# Supplementary Note: Side-chain changes in a two-helix minibinder against a pyridoxamine 5'-phosphate oxidase N-terminal domain-containing protein

The most distinctive residue of this site was a tyrosine on a target strand, which both helices of the binder met at once. The target was a pyridoxamine 5'-phosphate oxidase N-terminal domain-containing protein, and the binder was a minibinder of 64 residues. All structures and all effects on binding described here were computed by a prediction model; none was measured in a laboratory.

Target sequence: MSILFSGKVQTITRVRGPWRQTRAKGEVLTGRFFYMLPTVEIYKAMPNAPGMDQSEIDTFLARSKTPLRLGTTNAKGEPNIHPVWYHYLTNKLYFMSYKDAVKVRNLKQNKTVYFSVDTDAMPNTGVKGRGTAIIVKDAGKALSLSEKIIAKYLGDLNSSMAKSMVDRVKKGSEILVEITPQYFSTWDYNK

Starting binder sequence: MSDEDSSEDDAKFREYIREVIEEFLENNAGDDDIEDFLNMLLAYLAMQFGADIVLDVYEEIKRE

The predicted pose of the binder on its target:
């Protein structure tokens, strides 16, 4: 995406770090600093350990069937850890939940969540991070993404279990949560 | 908020767990090969609610 501002055209690039730009007054027409804030920062879990780039994260999270470990915080500040089936798409993580589950109550009061997906065997590979959780309000989006979760873990949508899970999303007793990661912290000891 | 939630949550969770399990069993009445999906269903519910409450509800259903 390119945007022209009175002859000041710059290549839009992904950038990292603390140099988020402040807007000048009247910046409604604003320049390059405004457009390309980092979407998700990527870190190595240890300085000298192998990590993942964006493509490797995308592949790992799309392929892993290990349940995501979701961290939530209740009103007293107490943490809880919830295993969930998940779908990864375009730097977003999605999971289904009973609408009145503890994890849903917690994220409604504190939308900051932590997550981790890793392998259950050596060499260790994983992605963890922090993000913001919201309930998906669009019924069509909630259904479509829930079907992707169900198909991922059950193989397809043809079993009676899969159909029951889909029906519960249609009825609204199960909801879909979207996590927008702030960052990924990664390790890949297969390298 | 967390303390008051535990007894009301328990009743609501048990009701939901029962609905889910009973619906599955009704939809598969007469199906001889449902055990694997039932185990997956129970595991899925246990991820949401904990194994003890899910198994307790399942045992109640079996006694009926």
């Amino acid at each position: 995406m390119s945007i022209l501002f009175s002859g000041k055209v710059q290549t839009i690039t992904r950038v990292r770090g603390p140099w988020r730009q402040t807007r000048a007054k009247g910046e409604v027409l604003t320049g390059r600093f405004f457009y390309m804030l980092p979407t998700v920062e990527i870190y190595k879990a240890m300085p000298n350990a192998p990590g993942m780039d964006q493509s490797e994260i995308d592949t790992f999270l799309a392929r892993s069937k290990t349940p995501l470990r979701l961290g939530t915080t209740n009103a007293k500040g107490e943490p809880n850890i919830h295993p969930v089936w998940y779908h990864y798409l375009t730097n977003k993580l999605y999971f289904m939940s009973y609408k009145d589950a503890v994890k849903v109550r917690n994220l409604k009061q504190n939308k900051t969540v932590y997550f981790s997906v890793d392998t259950d065997a050596m060499p260790n590979t994983g992605v963890k991070g922090r993000g913001t959780a919201i309930i998906v309000k669009d019924a069509g989006k909630a259904l479509s993404l829930s079907e992707k979760i169900i198909a991922k873990y059950l193989g397809d949508l043809n079993s009676s279990m899969a159909k029951s899970m889909v029906d519960r999303v249609k009825k609204g007793s199960e909801i879909l949560v979207e996590i927008t990661p702030q960052y990924f912290s990664t390790w890949d000891y297969n390298k | 908020m967390s303390d008051e939630d535990s007894s009301e949550d328990d009743a609501k969770f048990r009701e939901y767990i029962r609905e889910v399990i009973e619906e599955f069993l009704e939809n598969n009445a007469g199906d001889d090969d449902i055990e694997d999906f039932l185990n997956m269903l129970l595991a899925y519910l246990a991820m949401q609610f904990g194994a003890d409450i899910v198994l307790d509800v399942y045992e109640e259903i079996k006694r009926e």

That tyrosine was Tyr98 of the target. In the modelled starting complex, Lys12, Phe13 and Tyr16 of the binder's first helix and Phe49 of its second lay against it, while the side chain of Gln48 hydrogen-bonded to its backbone. Around it the target offered charge: Arg105, Lys103, Asp100, Arg168, Lys171 and Glu174. Further along were a greasy pocket lined by Trp85, Pro67, Pro83, Met161 and Met165, and a polar edge at Ser159 and Ser160. Each mutant below was compared with the running best, which at first was the starting design.

## The strand at Tyr98

The first mutant combined F13Q + Q48M. Phe13, on the first helix, packed against target Tyr98, Ala101 and Val102; Gln48, on the second, hydrogen-bonded to the backbone of Tyr98 and to Glu174. The pair was strongly disfavored by the calculation, and the running best was kept. The model settled on no reliable pose, so no new contacts could be read. One change removed an aromatic ring and the other a polar group, which may have weakened both kinds of contact, but their shares cannot be separated.

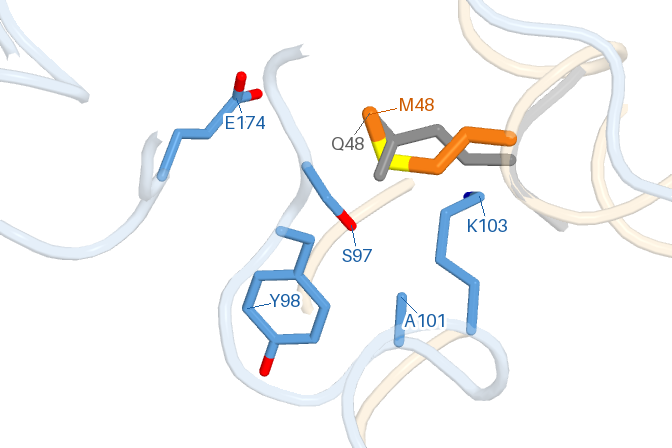
Close-up of Q48M, with the old side chain in gray, the new one in orange and target residues including Tyr98, Lys103 and Glu174 in blue. Each close-up shows one of several predicted models, with close polar atoms joined by dashes; the discussion ignores those that don't recur across predictions.

The next mutant carried S2N + D5E + Y16R + Q48E. Ser2 and Asp5, in the leading loop, had no steady contact with the target. Tyr16 packed on Tyr98 and Arg168 and hydrogen-bonded to Glu174, and Gln48 made the bonds already described. The predicted effect was strongly negative, and the set was dropped. Again no dependable pose emerged. Arg16 would have put positive charge near target Arg168, a possible cause, though four changes came together.

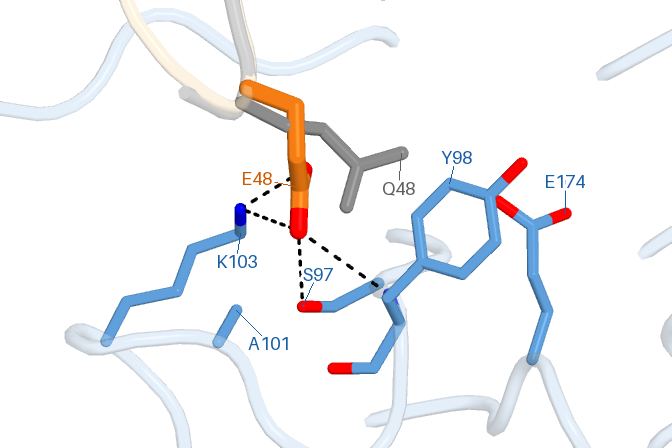
Close-up of Q48E, with target residues Tyr98, Lys103 and Glu174 among those drawn.

Q48H was then made alone, replacing the same glutamine and its bonds to the Tyr98 backbone and Glu174. The modelled interaction got weaker, a plain loss rather than a drastic one, and the running best stood. The placement of His48 was too uncertain to list its contacts. Its ring differs in size and shape from glutamine's amide, and perhaps could not replace both bonds.

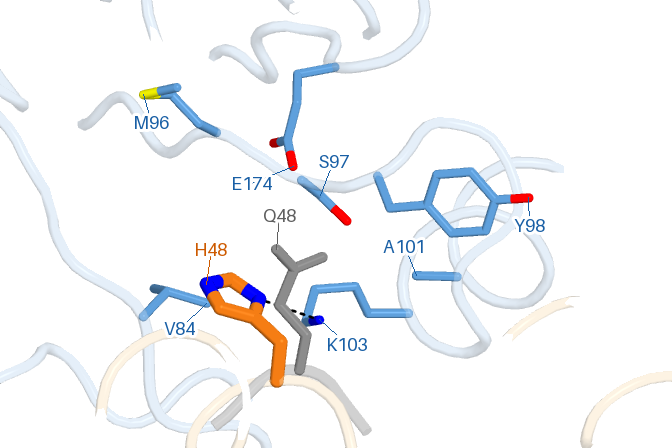
Close-up of Q48H, with target residues Tyr98, Lys103 and Glu174 among those drawn.

## The serine edge and the basic patch

N28A changed a residue near the end of the first helix, where Asn28 hydrogen-bonded to target Ser160. The change was predicted to be advantageous, and N28A was carried forward. Ala28 made only slight contact with Ser160, while binder Asp31 gained a hydrogen bond to that serine and Glu23 lost one to Ser164. Asp31 may have made up for the lost asparagine, but the contacts do not fully explain the gain.

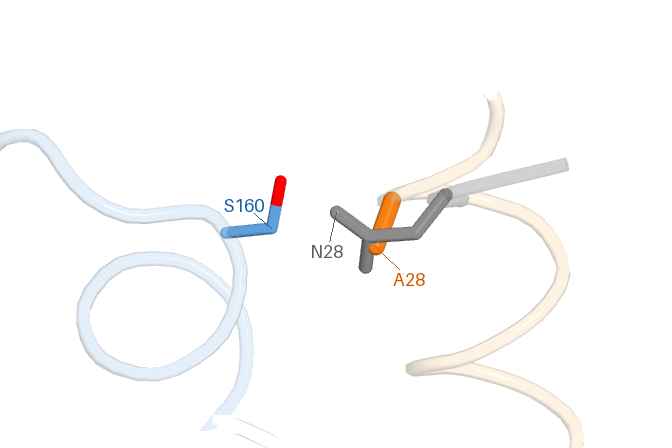
Close-up of N28A beside target Ser160.

The following mutant joined Y16L + F24Y + A28E + F49W. Tyr16 packed on Tyr98, Arg168 and Glu174 and hydrogen-bonded to Glu174; Phe24 packed on Ser160 and Met161; Ala28 grazed Ser160; Phe49 packed on Tyr98. By the model, this combination was far less likely to bind, and none of it was kept. No trustworthy arrangement was found. Leu16 could not have formed the tyrosine's hydrogen bond, which is one plausible contribution among four.

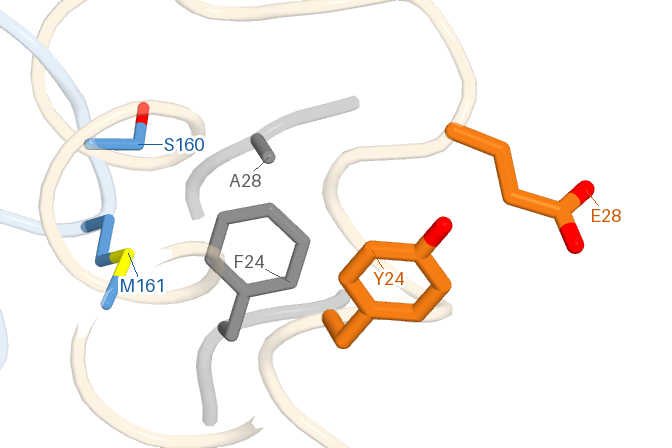
Close-up of F24Y and A28E, laid onto the earlier design's pose, with target Ser160 and Met161.

E23K reversed a charge on the first helix. Glu23 formed salt bridges with target Arg168 and Lys171, although it also lay near the like-charged Asp167. The single change was predicted to be severely damaging, and Glu23 stayed. The model gave no firm pose for Lys23. Since lysine is positive, the likely problem was repulsion from the two basic residues that glutamate had paired with.

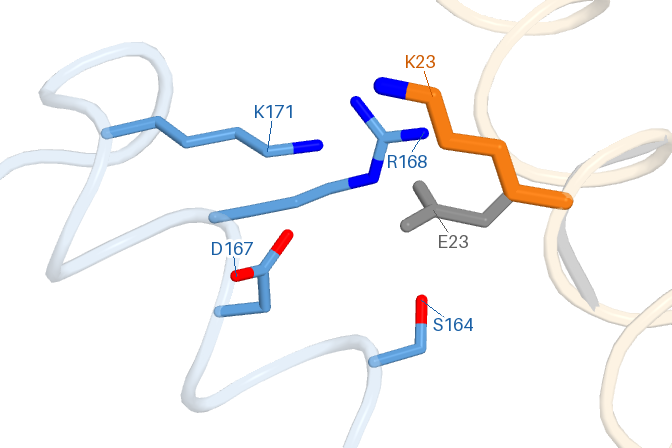
Close-up of E23K, laid onto the earlier design's pose, with target Ser164, Asp167, Arg168 and Lys171.

D5E + F24Q + Y44F + Q48Y touched both helices and the loop. Asp5 only brushed Arg105, and Phe24 packed on Ser160 and Met161. Tyr44 packed on Trp85 and Met165 and hydrogen-bonded to Glu174, and Gln48 held the Tyr98 backbone and Glu174. The calculation strongly disfavored the set, so the running best was unchanged. With no settled pose, the contacts could not be compared. Phe44 lacked the hydroxyl needed to bond Glu174, which may have counted, but the changes were not tested apart.

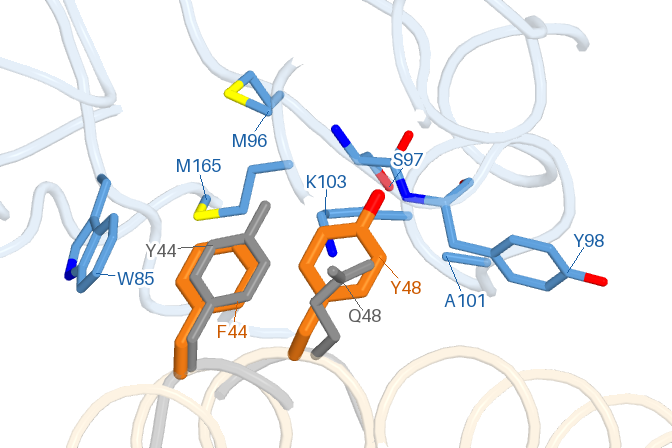
Close-up of Y44F and Q48Y, laid onto the earlier design's pose, with target Trp85, Tyr98, Lys103 and Met165 among the residues drawn.

E19Y altered a first-helix residue whose backbone hydrogen-bonded to Arg168. The predicted effect was neutral, and the change was not carried forward. Tyr19 hydrogen-bonded to target Lys171 instead, while Tyr16 no longer packed on Glu174. One contact gained and others lost may have roughly balanced.

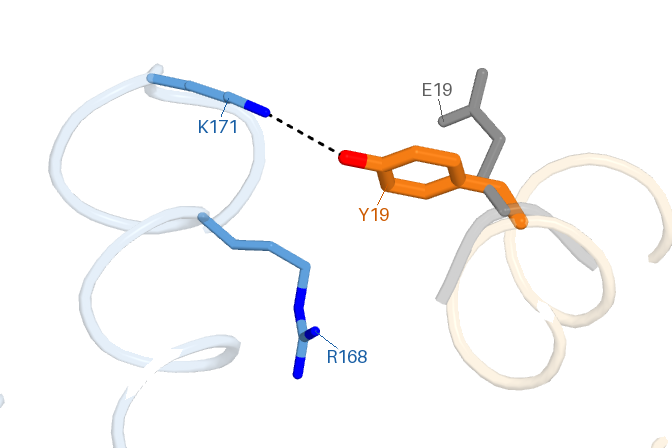
Close-up of E19Y with target Arg168 and Lys171.

## The loop end near Val102 and Arg105

D5W replaced the loop aspartate that had only brushed Arg105. The predicted effect was positive, and Trp5 joined N28A in the running best. The new side chain packed on target Val102. A large aromatic group beside a nonpolar valine probably added contact that the small acid had not supplied.

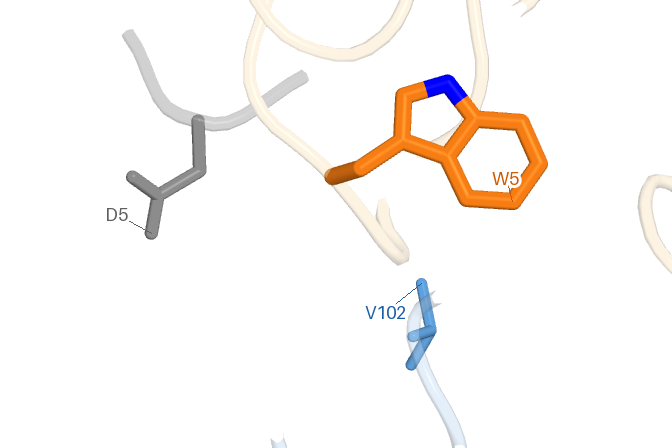
Close-up of D5W with target Val102, the old binder laid onto the new pose.

Q48E was next tried on its own, where Gln48 still bonded to the Tyr98 backbone and to Glu174. The model saw essentially no difference, and glutamine was retained. Glu48 kept the bond to the Tyr98 backbone, packed on Tyr98, hydrogen-bonded to Ser97 and formed a salt bridge with Lys103. It also sat near the like-charged Glu174; elsewhere, Phe13 lost its packing on Ala101 and Tyr44 its bond to Glu174. Attraction to the lysine may have been offset by repulsion from the glutamate.

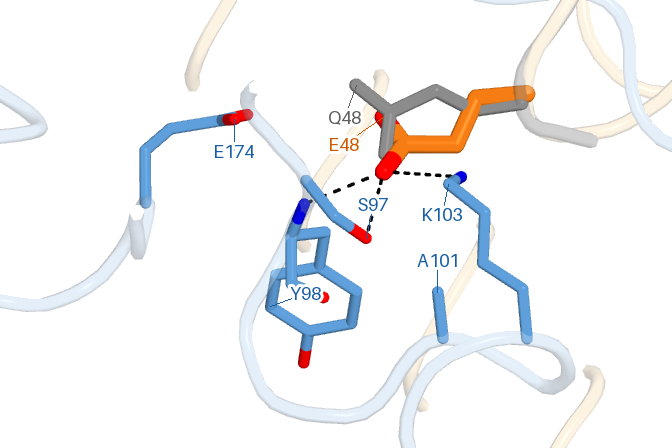
Close-up of Q48E in the design carrying Trp5, with target Ser97, Tyr98, Lys103 and Glu174 among the residues drawn.

S2D + D9E changed the loop and the start of the first helix. Ser2 had no steady contact, and Asp9 formed a salt bridge with Arg105. Together they were favored by the calculation, and both were carried forward. Glu9 preserved the salt bridge, and the backbone of Glu4 gained a hydrogen bond to Arg105. Asp2 came near the like-charged Glu78, an unlikely source of benefit. The extra bond at Arg105 may have helped, but credit could not be divided between the two changes.

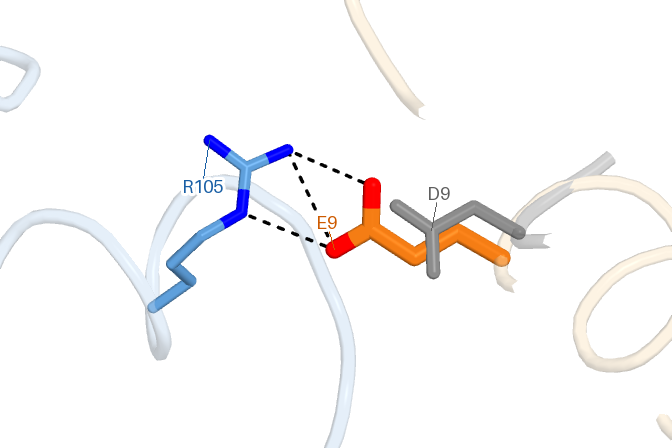
Close-up of D9E with target Arg105.

E23R returned to the basic patch, where Glu23 bridged to Arg168 and lay near Asp167. By the model, the mutant was far less likely to bind, and Glu23 was kept. No convincing pose was returned. Like lysine, arginine would have placed positive charge against a basic surface.

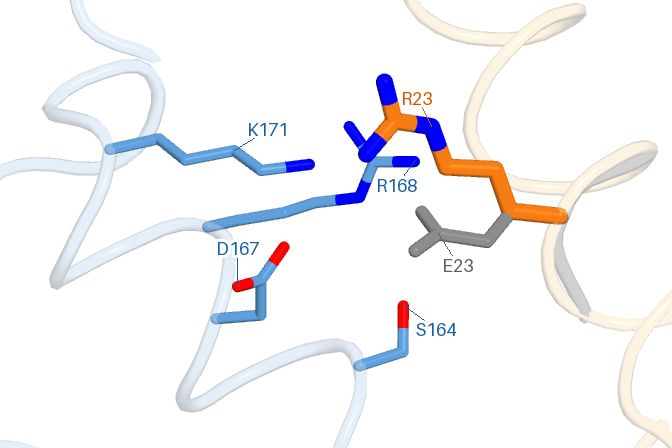
Close-up of E23R, laid onto the earlier design's pose, with target Ser164, Asp167, Arg168 and Lys171.

E4I + K12W took two charged residues to nonpolar or aromatic ones. Glu4 hydrogen-bonded to Asn80 and, through its backbone, to Arg105; Lys12 formed a salt bridge with Asp100. The pair was predicted to be highly damaging and was discarded. Ile4 kept only the backbone bond, and Trp12 made scant contact with Tyr98 and Asp100. The missing salt bridge may have mattered, though neither change was isolated.

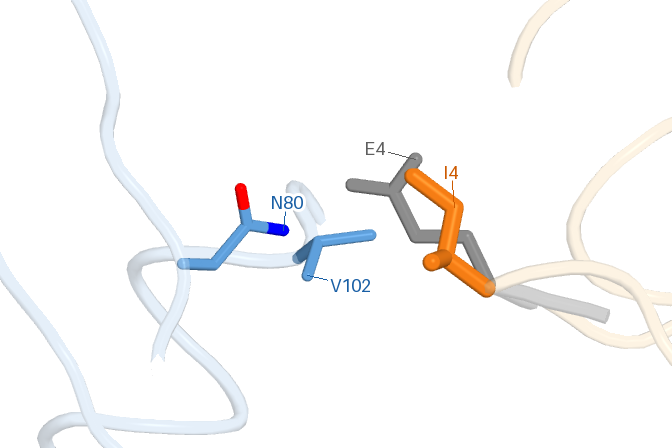
Close-up of E4I with target Asn80 and Val102.

E9T + E19M removed two acids from the first helix. Glu9 held its salt bridge with Arg105, whereas Glu19 made only light contact with Arg168. The predicted effect was strongly negative, and the running best stayed. The pose was too uncertain for contacts to be assigned. Threonine has no charge to pair with Arg105, a reasonable but unisolated explanation.

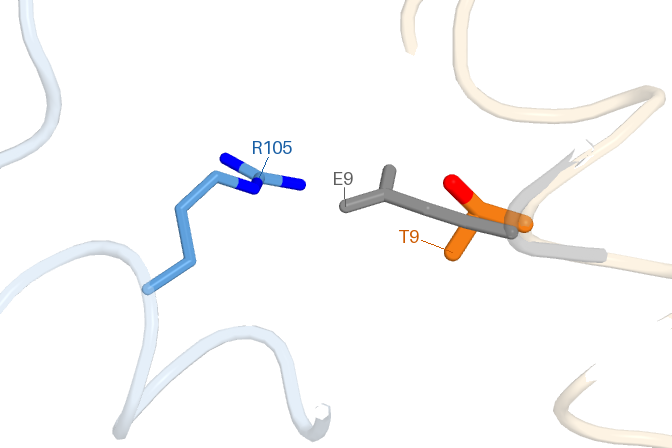
Close-up of E9T, laid onto the earlier design's pose, with target Arg105.

## From Ser160 to the Trp85 pocket

E9D + F24E paired a shortened acid with a new one. Glu9 bridged to Arg105, and Phe24 packed on Met161. The modelled interaction became much weaker, and neither change was kept. Asp9 still formed its salt bridge. Glu24 packed on Ser160 and Met161 and hydrogen-bonded to Ser160 and the Met161 backbone; Asn27 gained a bond to Ser164, while Asp31 lost its bond to Ser160. These contacts do not explain so large a loss, though a charged group beside methionine may have been costly.

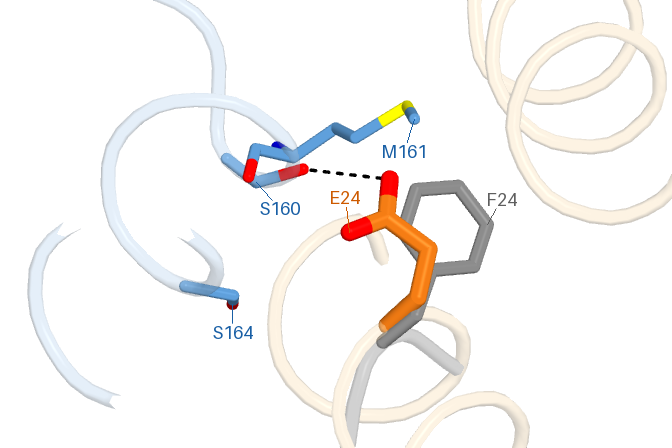
Close-up of F24E with target Ser160, Met161 and Ser164.

E4D + D31E + D32P + F37Q spanned the leading loop, the turn between helices and the second helix. Glu4 bonded to Asn80 and, by its backbone, to Arg105. Asp31 bonded to Ser160, Asp32 touched nothing steadily, and Phe37 packed on Ser159 and Met161. The set was predicted to be advantageous, and all four changes entered the running best. Asp4 kept only the backbone bond, Glu31 retained the bond to Ser160, and Pro32 remained without contact. The side chain of Gln37 hydrogen-bonded to the backbone of Ser160 and Met161. Glu23 regained its bridge to Lys171, Phe24 its packing on Ser160, and Met40 newly packed on Trp85. A polar residue at 37 suited the polar edge, but the gain belonged to the set.

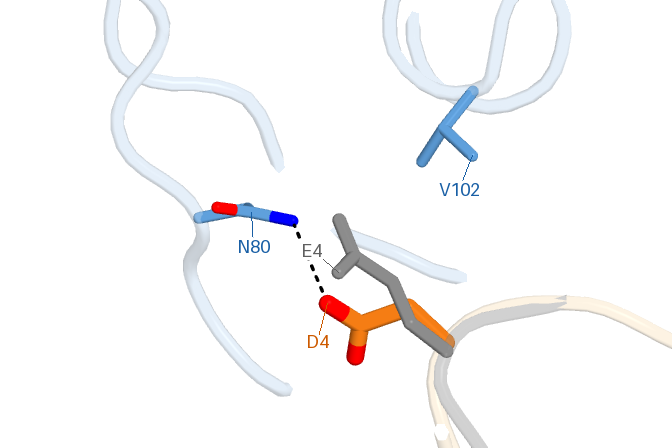
Close-up of E4D with target Asn80 and Val102.

Q48E was repeated in this new background, against the same glutamine bonds to the Tyr98 backbone and Glu174. It was tolerated, with no meaningful predicted change, and Gln48 remained. Glu48 again bonded to Ser97 and the Tyr98 backbone, packed on Tyr98 and bridged to Lys103, while facing Glu174; Tyr44 again lost its bond to that glutamate. The same balance of attraction and repulsion probably applied.

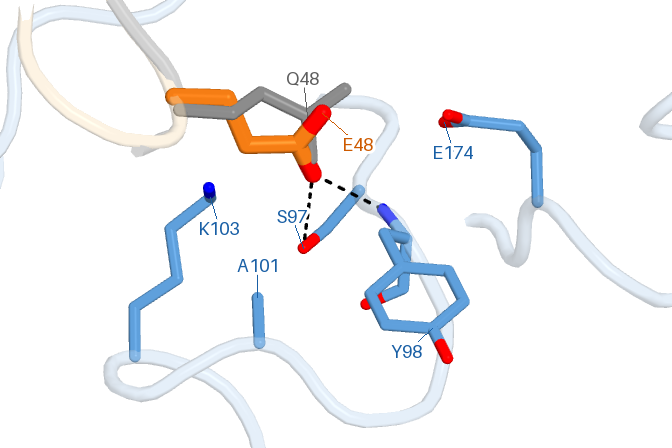
Close-up of Q48E in the design carrying Gln37, with target Ser97, Tyr98, Lys103 and Glu174 among the residues drawn.

Y16F + M47W altered one residue on each helix. Tyr16 packed on Tyr98 and Glu174 and hydrogen-bonded to the latter; Met47 packed on Pro67, Pro83 and Trp85. The pair was disfavored by the calculation, a plain loss, and was not adopted. Phe16 packed on Tyr98, Arg168 and Glu174 without the hydrogen bond, and Trp47 touched the same three residues as methionine. Glu23 lost its bridges to Arg168 and Lys171, Phe24 lost its packing on Ser160, and the backbone of Asn27 gained a bond to Ser160. The missing hydroxyl and salt bridges may have contributed, but the two changes were not separated.

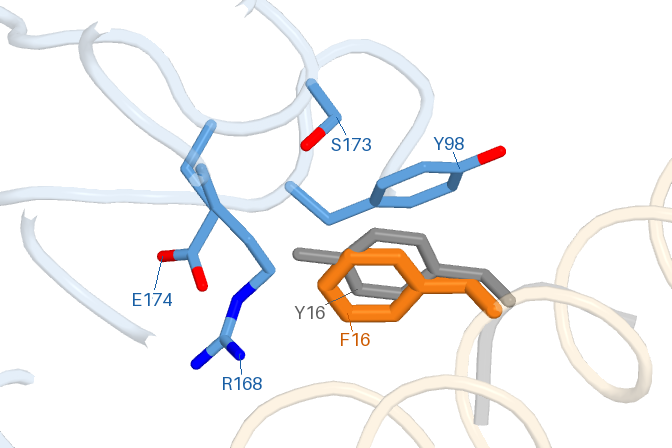
Close-up of Y16F with target Tyr98, Arg168, Ser173 and Glu174.

## The complete interface

The overall best was therefore the running best that carried S2D + E4D + D5W + D9E + N28A + D31E + D32P + F37Q. By the model, it was far more likely to bind than the starting design.

Final binder sequence: MDDDWSSEEDAKFREYIREVIEEFLENAAGEPDIEDQLNMLLAYLAMQFGADIVLDVYEEIKRE

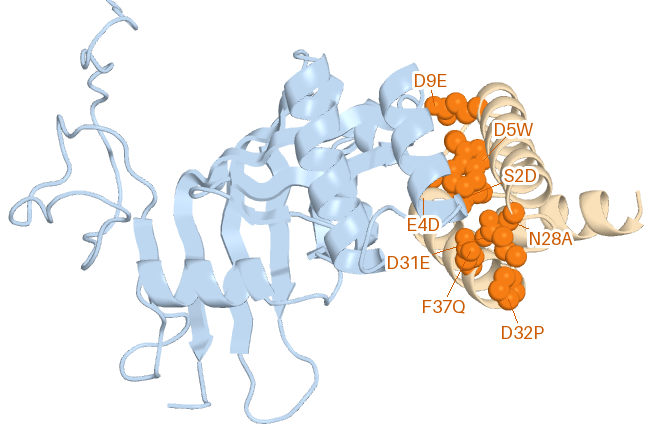
The whole final complex, with the target in pale blue, the binder in pale orange and the side chains that differ from the start as orange spheres.

## What this target asks of a binder

The clearest demand was for negative charge at position 23, facing Arg168 and Lys171: lysine and arginine, each tested alone, were both strongly disfavored. Position 5 favored a large aromatic side chain against Val102, as the single tryptophan change showed. Position 28 favored small alanine over asparagine, although the reason was unclear.

At position 48, the predictions favored a side chain able to bond to the Tyr98 backbone. Glutamine and glutamate served about equally, whereas histidine alone was worse. Position 19 was more forgiving, since tyrosine was neutral there.

Other lessons are less certain because changes came together. An acid at position 9 suited Arg105, and lysine at 12 suited Asp100. Tyrosines at 16 and 44 combined aromatic packing with a bond to Glu174, and no set that replaced either was favored. Phenylalanine at 13 and 24 is best retained, as every set replacing one was strongly disfavored. Glutamine at 37 and an acid at 31 fit the edge at Ser160, while Met40, Leu41 and Met47 filled the greasy pocket. The predictions advise against positive charge beside Arg168 and Lys171, and urge caution in trading polar groups that serve Glu174 or the Tyr98 backbone for purely greasy ones.